# Mutating a nanobody against an Mth938-like domain-containing protein

The target is an Mth938-like domain-containing protein from Pseudomonadota.

Target sequence: MDLSESVTKHPNIIKSAAADYCEFYHQIYRQSIIIPWDDAVESVKINDVSSLNTRLIKRLAKFNPEVILLATGERIVFPDTEILTPLIKNNIGFEVLDNQAAARTFNILMSEDRKVVCLMLIAD

Starting nanobody, numbered sequentially along its chain: QVQLVESGGGLVQVGGSLRLSCVVSGSDFSLYAIGWYRQAPGKRREMVADIFSLGFALYAGSVKGRFTISRDNAKKTSYLQMNNVKPEDTGVYYCRLLSYGDYWGQGTQVTVSS

Backbone model:
Amino acid sequence: MDLSESVTKHPNIIKSAAADYCEFYHQIYRQSIIIPWDDAVESVKINDVSSLNTRLIKRLAKFNPEVILLATGERIVFPDTEILTPLIKNNIGFEVLDNQAAARTFNILMSEDRKVVCLMLIAD
Amino acid sequence: QVQLVESGGGLVQVGGSLRLSCVVSGSDFSLYAIGWYRQAPGKRREMVADIFSLGFALYAGSVKGRFTISRDNAKKTSYLQMNNVKPEDTGVYYCRLLSYGDYWGQGTQVTVSS
Repeated sequence: MDLSESVTKHPNIIKSAAADYCEFYHQIYRQSIIIPWDDAVESVKINDVSSLNTRLIKRLAKFNPEVILLATGERIVFPDTEILTPLIKNNIGFEVLDNQAAARTFNILMSEDRKVVCLMLIAD
Repeated sequence: QVQLVESGGGLVQVGGSLRLSCVVSGSDFSLYAIGWYRQAPGKRREMVADIFSLGFALYAGSVKGRFTISRDNAKKTSYLQMNNVKPEDTGVYYCRLLSYGDYWGQGTQVTVSS
């Protein structure tokens, strides 16, 4: 139970998510967050797709991930594709999902040792 | 009720080309990433290529420059174009849909002969 169980569960594994929260096994967030595969979760102050810009996309790209998941709340909302130009130049994948699907996809990619960053937009 | 059916596998000579197809039913195909994976006998299944809902593609280093993944949302189909194939490309090729679940096809055999 103790050592073997704790070693197999990364702290960024998502327990559940919805439009208004993201729950990890140790903490719950009720504001938008950046969830990297191997770094601390960071809070961000945007909560909708229209607030995305190239600067934020470049911040996500600095993690050097294979793929960025954009979780847009209850429904999939596609961003203006012009802001994604930095990802094209760096060969970084980009996928838009609702928060529940993003949480499951993030966990699956983590279990395969893939370098994934999720920007999860959470409504207050 | 999500089903993925791969086709287009077969025997191909070293340096040749082959095109694989994956038809998806029972989901909103255009919303989700499609991946191609392969498994050689006695080895673990490995990623070959991913194509995301907006058309971005990623490739394993061993196939970059030789393989091209694409999608046709109207036909709910992903394609894997395999060019300049090598003996190490031999294996069973699977397509994968990442959605609310993790769905796999039953695979199509590719055999590269000298």

Every structure and outcome here is a computed prediction, with nothing measured in the lab.

## Step 1: F52P and Y100F

With F52P in CDR2 and Y100F in CDR3, the nanobody is predicted to bind far worse than the starting design. Originally, F52 lies against target V67, G93, F94 and E95, while Y100 hydrogen-bonds to target D98. Proline removes a ring and constrains the backbone, and phenylalanine lacks tyrosine's hydroxyl. Either could matter, but the variant cannot be placed reliably on the target. Neither is kept.

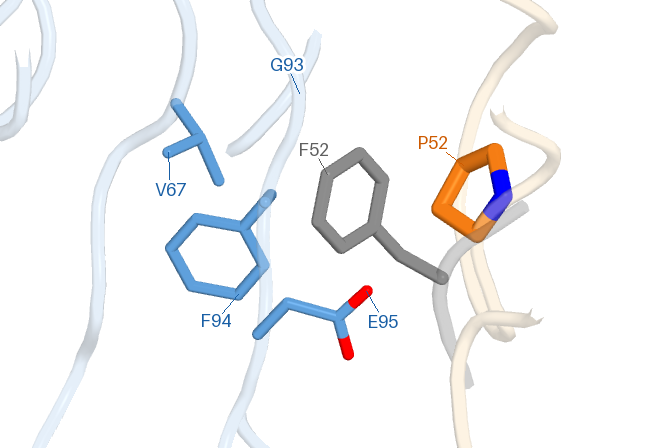
F52P beside target V67, G93, F94 and E95, with the old side chain gray, the new one orange and target residues blue. Here and below, any dashes link polar atoms that lie close in one sampled model; the text counts only contacts that most of the models share.

## Step 2: L54M

The CDR2 mutation L54M leaves computed binding about level. Leucine touches target F78 and F94, and methionine keeps these partners while also reaching L84. This hydrophobic patch seems to accept either side chain, and the starting design stays in place.

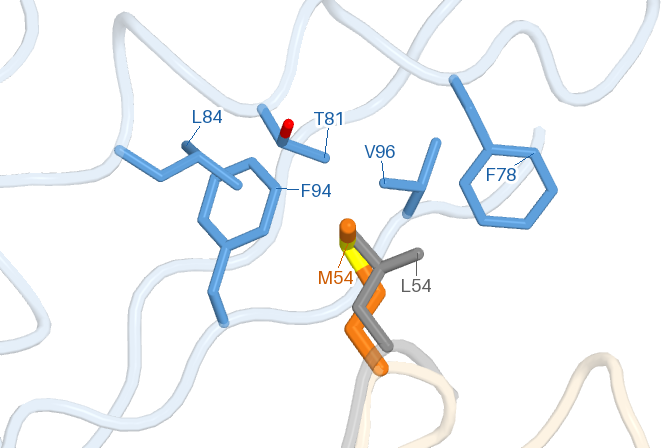
L54M among target F78, T81, L84, F94 and V96.

## Step 3: F52Y, L54I and D102T

Combining F52Y and L54I in CDR2 with D102T in CDR3 comes out behind in the prediction. Both CDR2 positions keep their partners. Threonine removes a negative charge near target E112 and grazes I108, which looks harmless or even helpful. The contacts do not explain the decline, and the mutations are dropped.

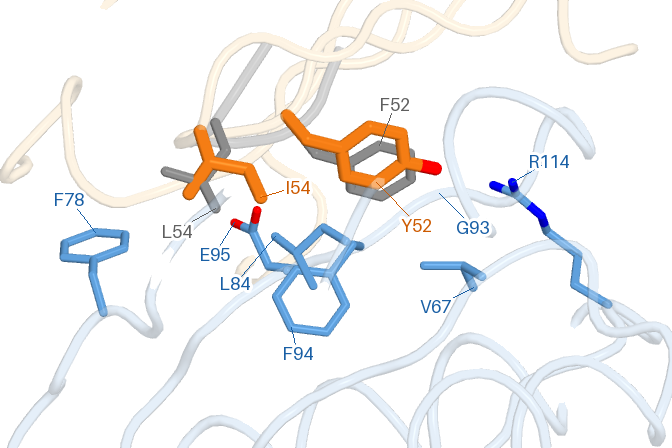
F52Y and L54I with target V67, F78, G93, F94 and E95.

## Step 4: F56Q

F56Q, in CDR2, is favored by the calculation. Phenylalanine rests on the hydrophobic target residues L84, I88 and F94. Glutamine instead lies along the target loop at N91 and I92 and hydrogen-bonds to the I92 backbone. Nearby, binder S53 gains a hydrogen bond to the backbone of target F94, although binder F52, L54 and L58 lose some packing.

An amide paired with the target's backbone may anchor this part of CDR2 better than a ring does. The F56Q variant becomes the best design so far.

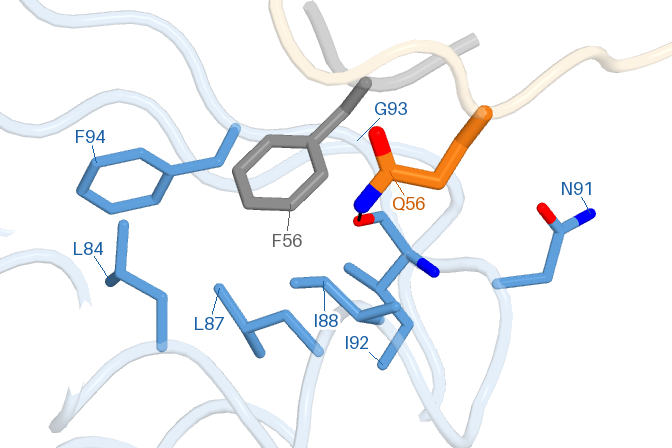
F56Q with target L84, I88, N91, I92 and F94.

## Step 5: L98I

In CDR3, L98I scores about even with the best design so far. Leucine sits against target T105 and L109, which isoleucine only brushes. Elsewhere, binder Q56 gains contact with target G93, and binder S99 with target L97, perhaps offsetting the looser fit. Leucine is retained.

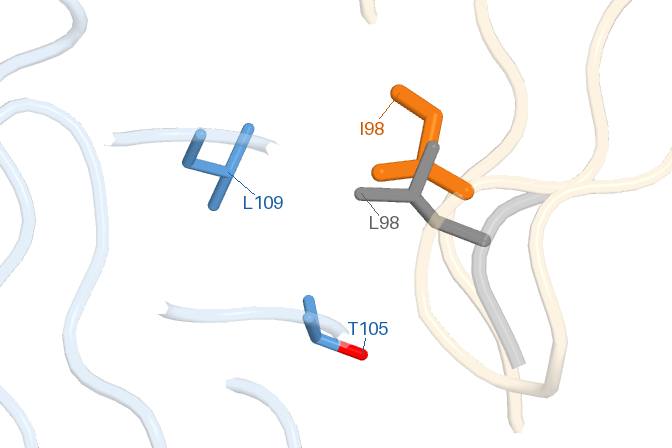
L98I next to target T105 and L109.

## Step 6: D50Q and G101Q

Computed binding goes down sharply with D50Q in CDR2 and G101Q in CDR3. D50 forms a salt bridge with target R114, which neutral glutamine cannot reproduce. G101 has no stable target contact, but glycine may permit a loop shape that other residues resist. The variant yields no dependable complex, so both explanations remain open, and the pair is discarded.

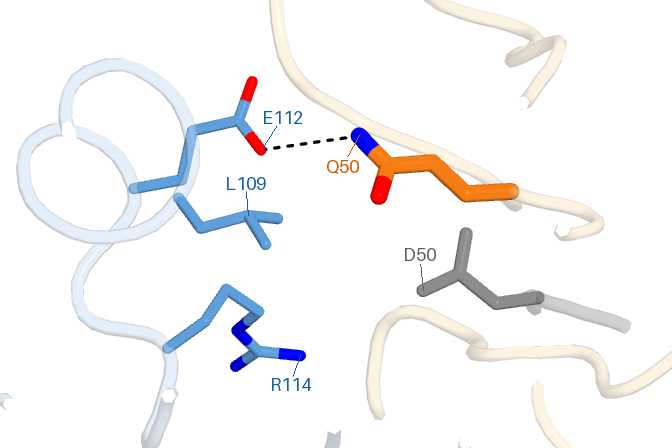
D50Q near target L109, E112 and R114.

## Step 7: L31V, R96N and Y100E

L31V in CDR1, together with R96N and Y100E in CDR3, scores far below the best design so far. Valine still touches target F78, but N96 loses the salt bridge to target E112, and E100 only grazes target R104, where Y100 made a backbone hydrogen bond.

The nanobody also shifts: its Y37 and D50 lose their bonds to target R114, and D50 ends up near the like-charged target E112. Disrupted charge pairing is a plausible cause. None of the mutations is kept.

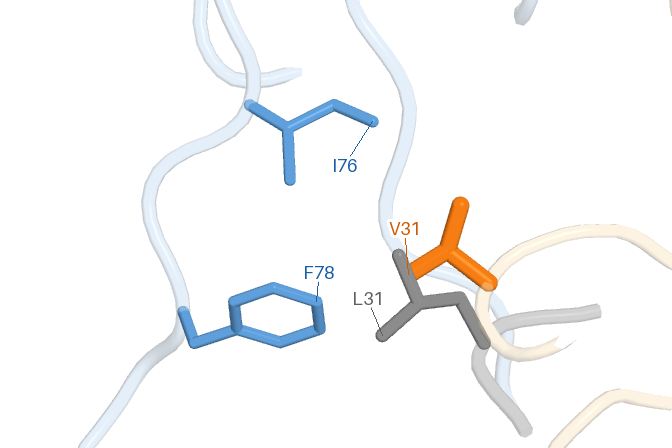
L31V beside target I76 and F78.

## Step 8: Q56W and L58Y

The CDR2 pair Q56W and L58Y is strongly disfavored by the calculation. Tyrosine contacts target E66, as leucine does. Tryptophan settles on target L84, L87, I88 and F94, giving up the hydrogen bond to I92, and binder A57 loses its backbone bond to target N91. As in step 4, polar links to this loop appear more valuable than hydrophobic packing, although L58Y may share the blame. Both are rejected.

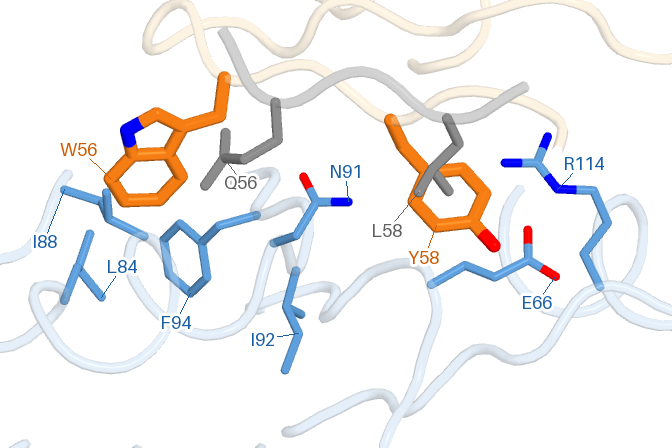
Q56W and L58Y with target E66, L84, I88, N91, I92 and F94.

## Step 9: L98Q, G101A and D102E

Changing CDR3 through L98Q, G101A and D102E puts the design far behind in the prediction. Beforehand, L98 contacts target T105 and L109, and D102 contacts target I108; afterward, no trustworthy arrangement emerges. A polar amide may suit this largely hydrophobic surface poorly, or losing glycine may strain the loop. The set is dropped.

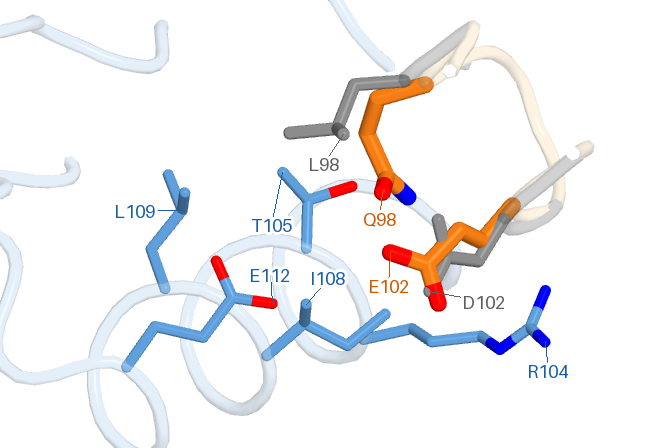
L98Q and D102E, overlaid on the earlier design's pose, near target T105, I108, L109 and E112.

## Step 10: L54F and L98T

A variant carrying L54F in CDR2 and L98T in CDR3 is predicted to bind much worse. L54 normally meets target F94, and L98 meets target T105 and L109. The variant's placement is too uncertain to read new contacts, so extra bulk at 54 and reduced hydrophobic surface at 98 are only possible causes. Both leucines stay.

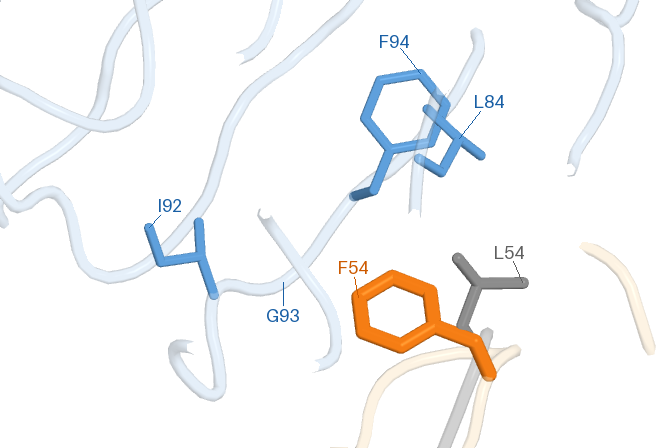
L54F, overlaid on the earlier design's pose, with target L84, I92, G93 and F94.

## Step 11: L31R, S53Y and S99A

Computed binding goes up with L31R in CDR1, S53Y in CDR2 and S99A in CDR3. Arginine lies against target F78, as leucine did. Position 53 trades hydrogen bonds with target F94 and E95 for packing against F78 and F94, while alanine, like serine, only skims the target around L97, A101 and T105.

A tyrosine ring plausibly suits these target phenylalanines, but this step cannot apportion the gain. All three mutations enter the best design so far.

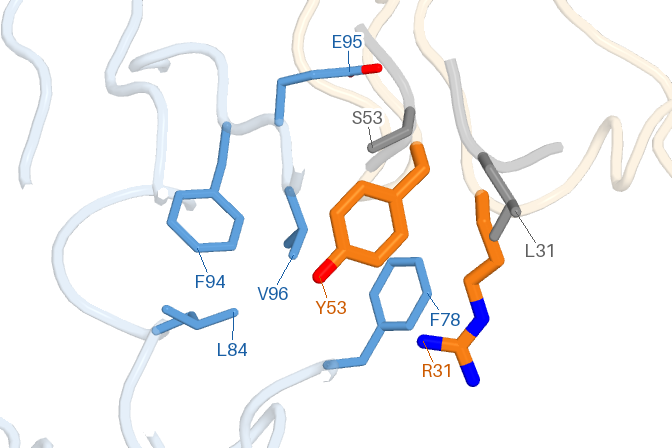
S53Y and L31R with target F78, L84, F94, E95 and V96.

## Step 12: Y32V and L98V

Y32V in CDR1 and L98V in CDR3 together come out ahead in the prediction. Position 32 gives up target I76 and now just brushes E95. V98 fits against target T105 and I108, whereas leucine by this stage only grazes T105 and L109. Binder Y100 gains target L97, and binder L54 loses target F94. The smaller side chains may let CDR3 settle more closely, though neither is tested alone. Both are carried forward.

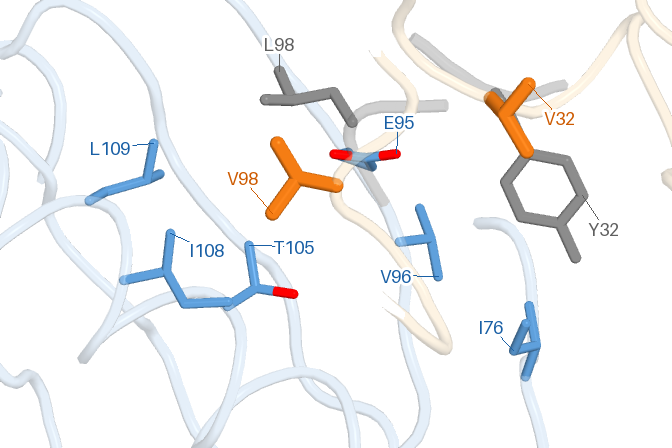
L98V and Y32V with target I76, E95, T105, I108 and L109.

## Step 13: F52W, L54F and R96I

With F52W and L54F in CDR2 and R96I in CDR3, the variant scores far below the best design so far. The larger residues add contacts, W52 with target E95 and F54 with target I88. Isoleucine, however, loses the salt bridge to target E112, and the hydrogen bonds from binder Y37 and A57 to target R114 and N91 disappear. The added packing apparently cannot replace these polar links, and nothing is retained.

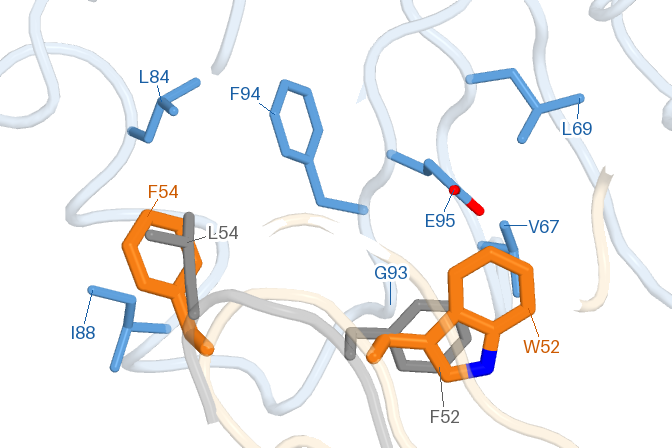
F52W and L54F with target V67, L84, I88, G93, F94 and E95.

## Step 14: Y53R and L54I

Y53R and L54I, neighbors in CDR2, send computed binding down steeply. Tyrosine spans target F78, F94 and V96, but arginine reaches only F78. Isoleucine makes glancing contact with target L84, I88 and F94, where leucine rests on L84, and binder F52 also loses target F94. Thinner coverage of the hydrophobic patch probably accounts for the result. The pair is set aside.

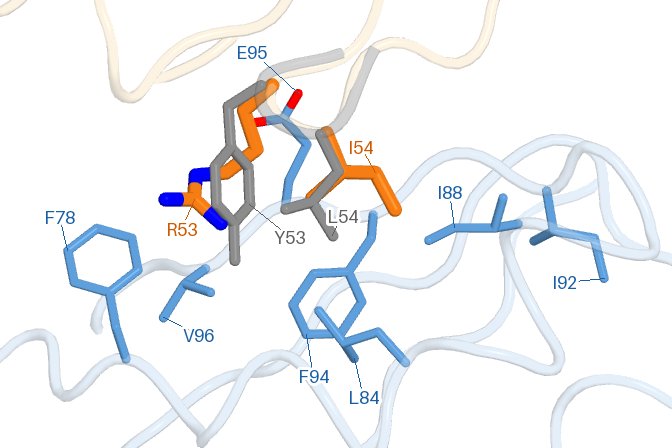
Y53R and L54I with target F78, L84, I88, F94 and V96.

## Step 15: V98Y

On its own, V98Y in CDR3 is predicted to bind worse. Valine nestles against target T105 and I108, while tyrosine touches T105, L109 and R114 only lightly. The ring may be too large to seat against this target helix, so valine remains.

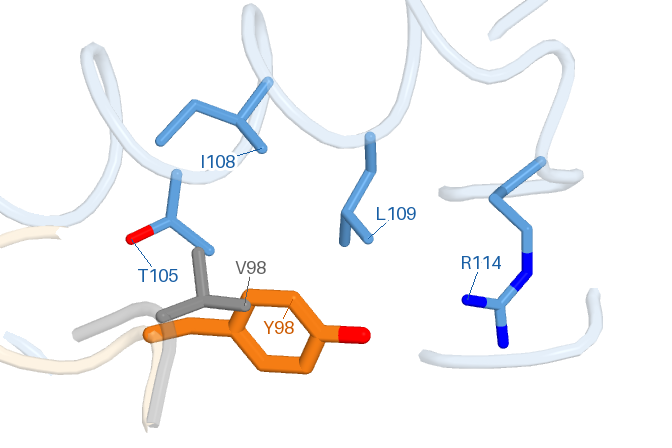
V98Y beside target T105, I108, L109 and R114.

## Step 16: R31M

The CDR1 mutation R31M is heavily disfavored by the calculation. Both side chains contact target F78, and the loss of packing between binder F52 and target F94 does little to explain so large an effect. Arginine's charged tip may contribute something that the contacts do not reveal. R31 stays.

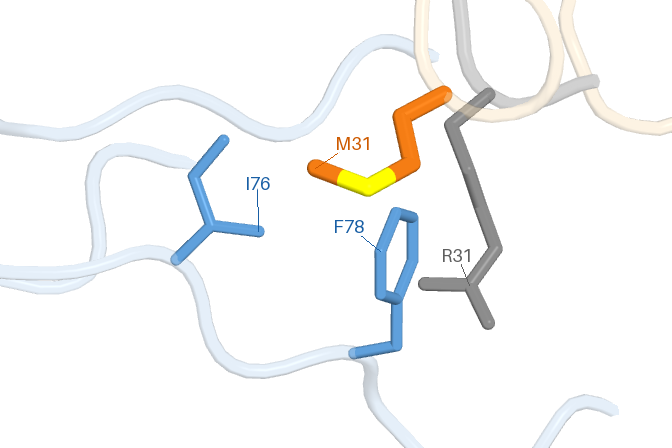
R31M near target I76 and F78.

## Step 17: Q56R

Q56R in CDR2 comes out far behind in the prediction. Arginine still touches target I92 and G93 but loses N91 and the hydrogen bond to the I92 backbone. Binder A57 also loses its bond to target N91, and binder F52 its contact with target F94. Polarity alone thus seems insufficient, and glutamine, whose length and amide probably match this loop, is kept.

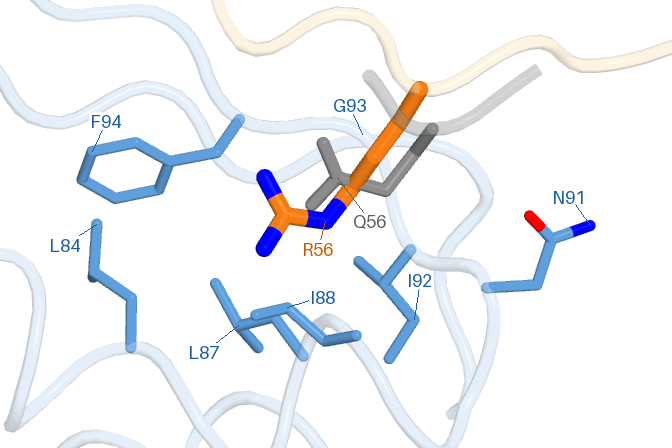
Q56R with target N91, I92, G93 and F94.

## Step 18: A33F, F52Y and V98M

Together, A33F in CDR1, F52Y in CDR2 and V98M in CDR3 score far below the best design so far. Position 33 swaps its backbone hydrogen bond to target E95 for packing against E95 and T105. Y52 contacts target E95 in place of F94, and M98 meets target I108 and L109 with a backbone bond to T105. Contacts remain plentiful and offer no clear cause, though the added bulk may distort the fit. All three are dropped.

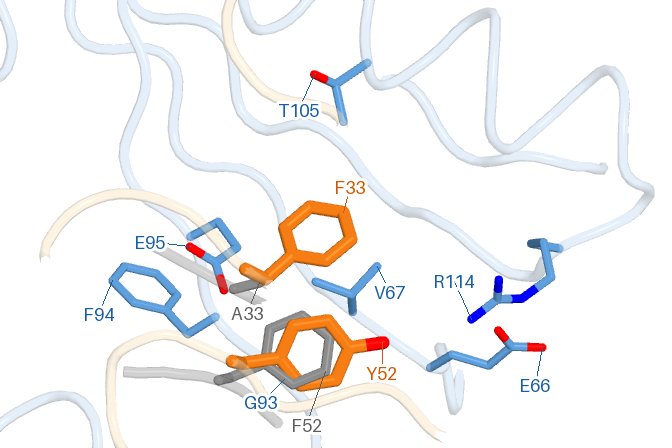
F52Y and A33F with target V67, G93, F94, E95 and T105.

## Step 19: L54D

With L54D in CDR2, computed binding falls a long way. Leucine leans on target L84, whereas the aspartate variant has no reliably modelled position. Since methionine was tolerated here, the likely problem is the cost of placing a charged carboxylate against a hydrophobic surface. Leucine is kept.

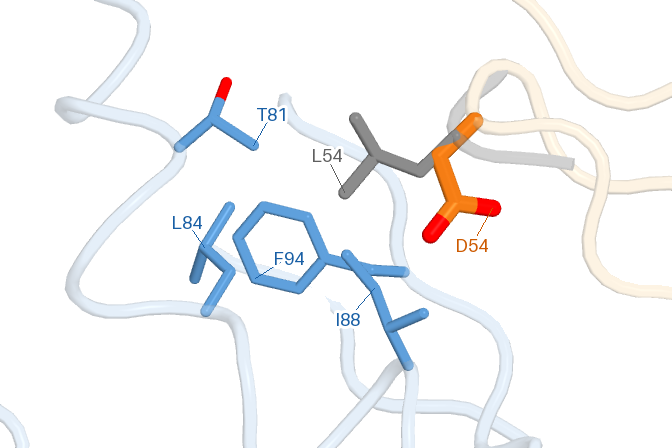
L54D, overlaid on the earlier design's pose, near target T81, L84, I88 and F94.

## The design with L31R, Y32V, S53Y, F56Q, L98V and S99A

The best design overall is the one from step 12, which also carries the mutations of steps 4 and 11. It is predicted to bind far better than the starting nanobody, and its interface is modelled with confidence.

Final sequence: QVQLVESGGGLVQVGGSLRLSCVVSGSDFSRVAIGWYRQAPGKRREMVADIFYLGQALYAGSVKGRFTISRDNAKKTSYLQMNNVKPEDTGVYYCRLVAYGDYWGQGTQVTVSS

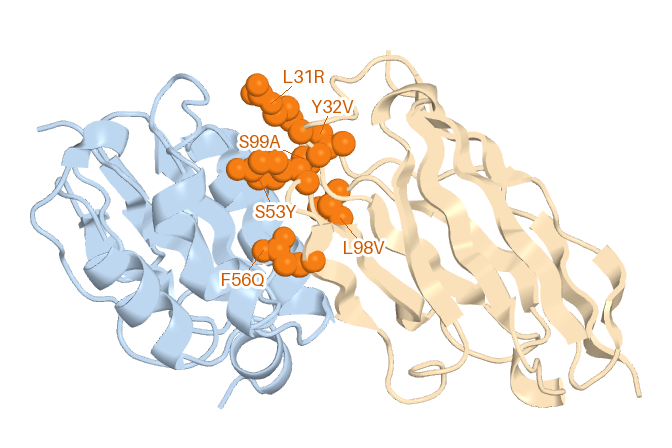
The whole final complex, with the target pale blue, the binder pale orange and side chains that differ from the start as orange spheres.

## What this target wants from a binder

The predictions favor a CDR2 that covers the target's hydrophobic surface: F52 on target V67, G93 and F94, Y53 on target F78, F94 and V96, and an aliphatic residue such as L54 on target L84. At the edge of that surface they favor glutamine at 56, hydrogen-bonded to the backbone of target I92, alongside the backbone bond from binder A57 to target N91.

The favored designs also keep their charges paired, with binder D50 and the hydrogen-bonding framework residue Y37 engaging target R114, and binder R96 engaging target E112. Mutations at 50 and 96 come only with other changes, so their individual importance is inferred. Arginine is strongly preferred to methionine at binder position 31, beside target F78, and a compact hydrophobic residue at 98 appears to suit target T105 and I108.

Single mutations argue against aspartate at 54, phenylalanine or arginine at 56, and tyrosine at 98. With less certainty, combined mutations argue against replacing binder F52 or G101, or enlarging several interface residues at once. Extra hydrophobic contact is not favored where it comes at the expense of the hydrogen bonds to the target's N91 and I92.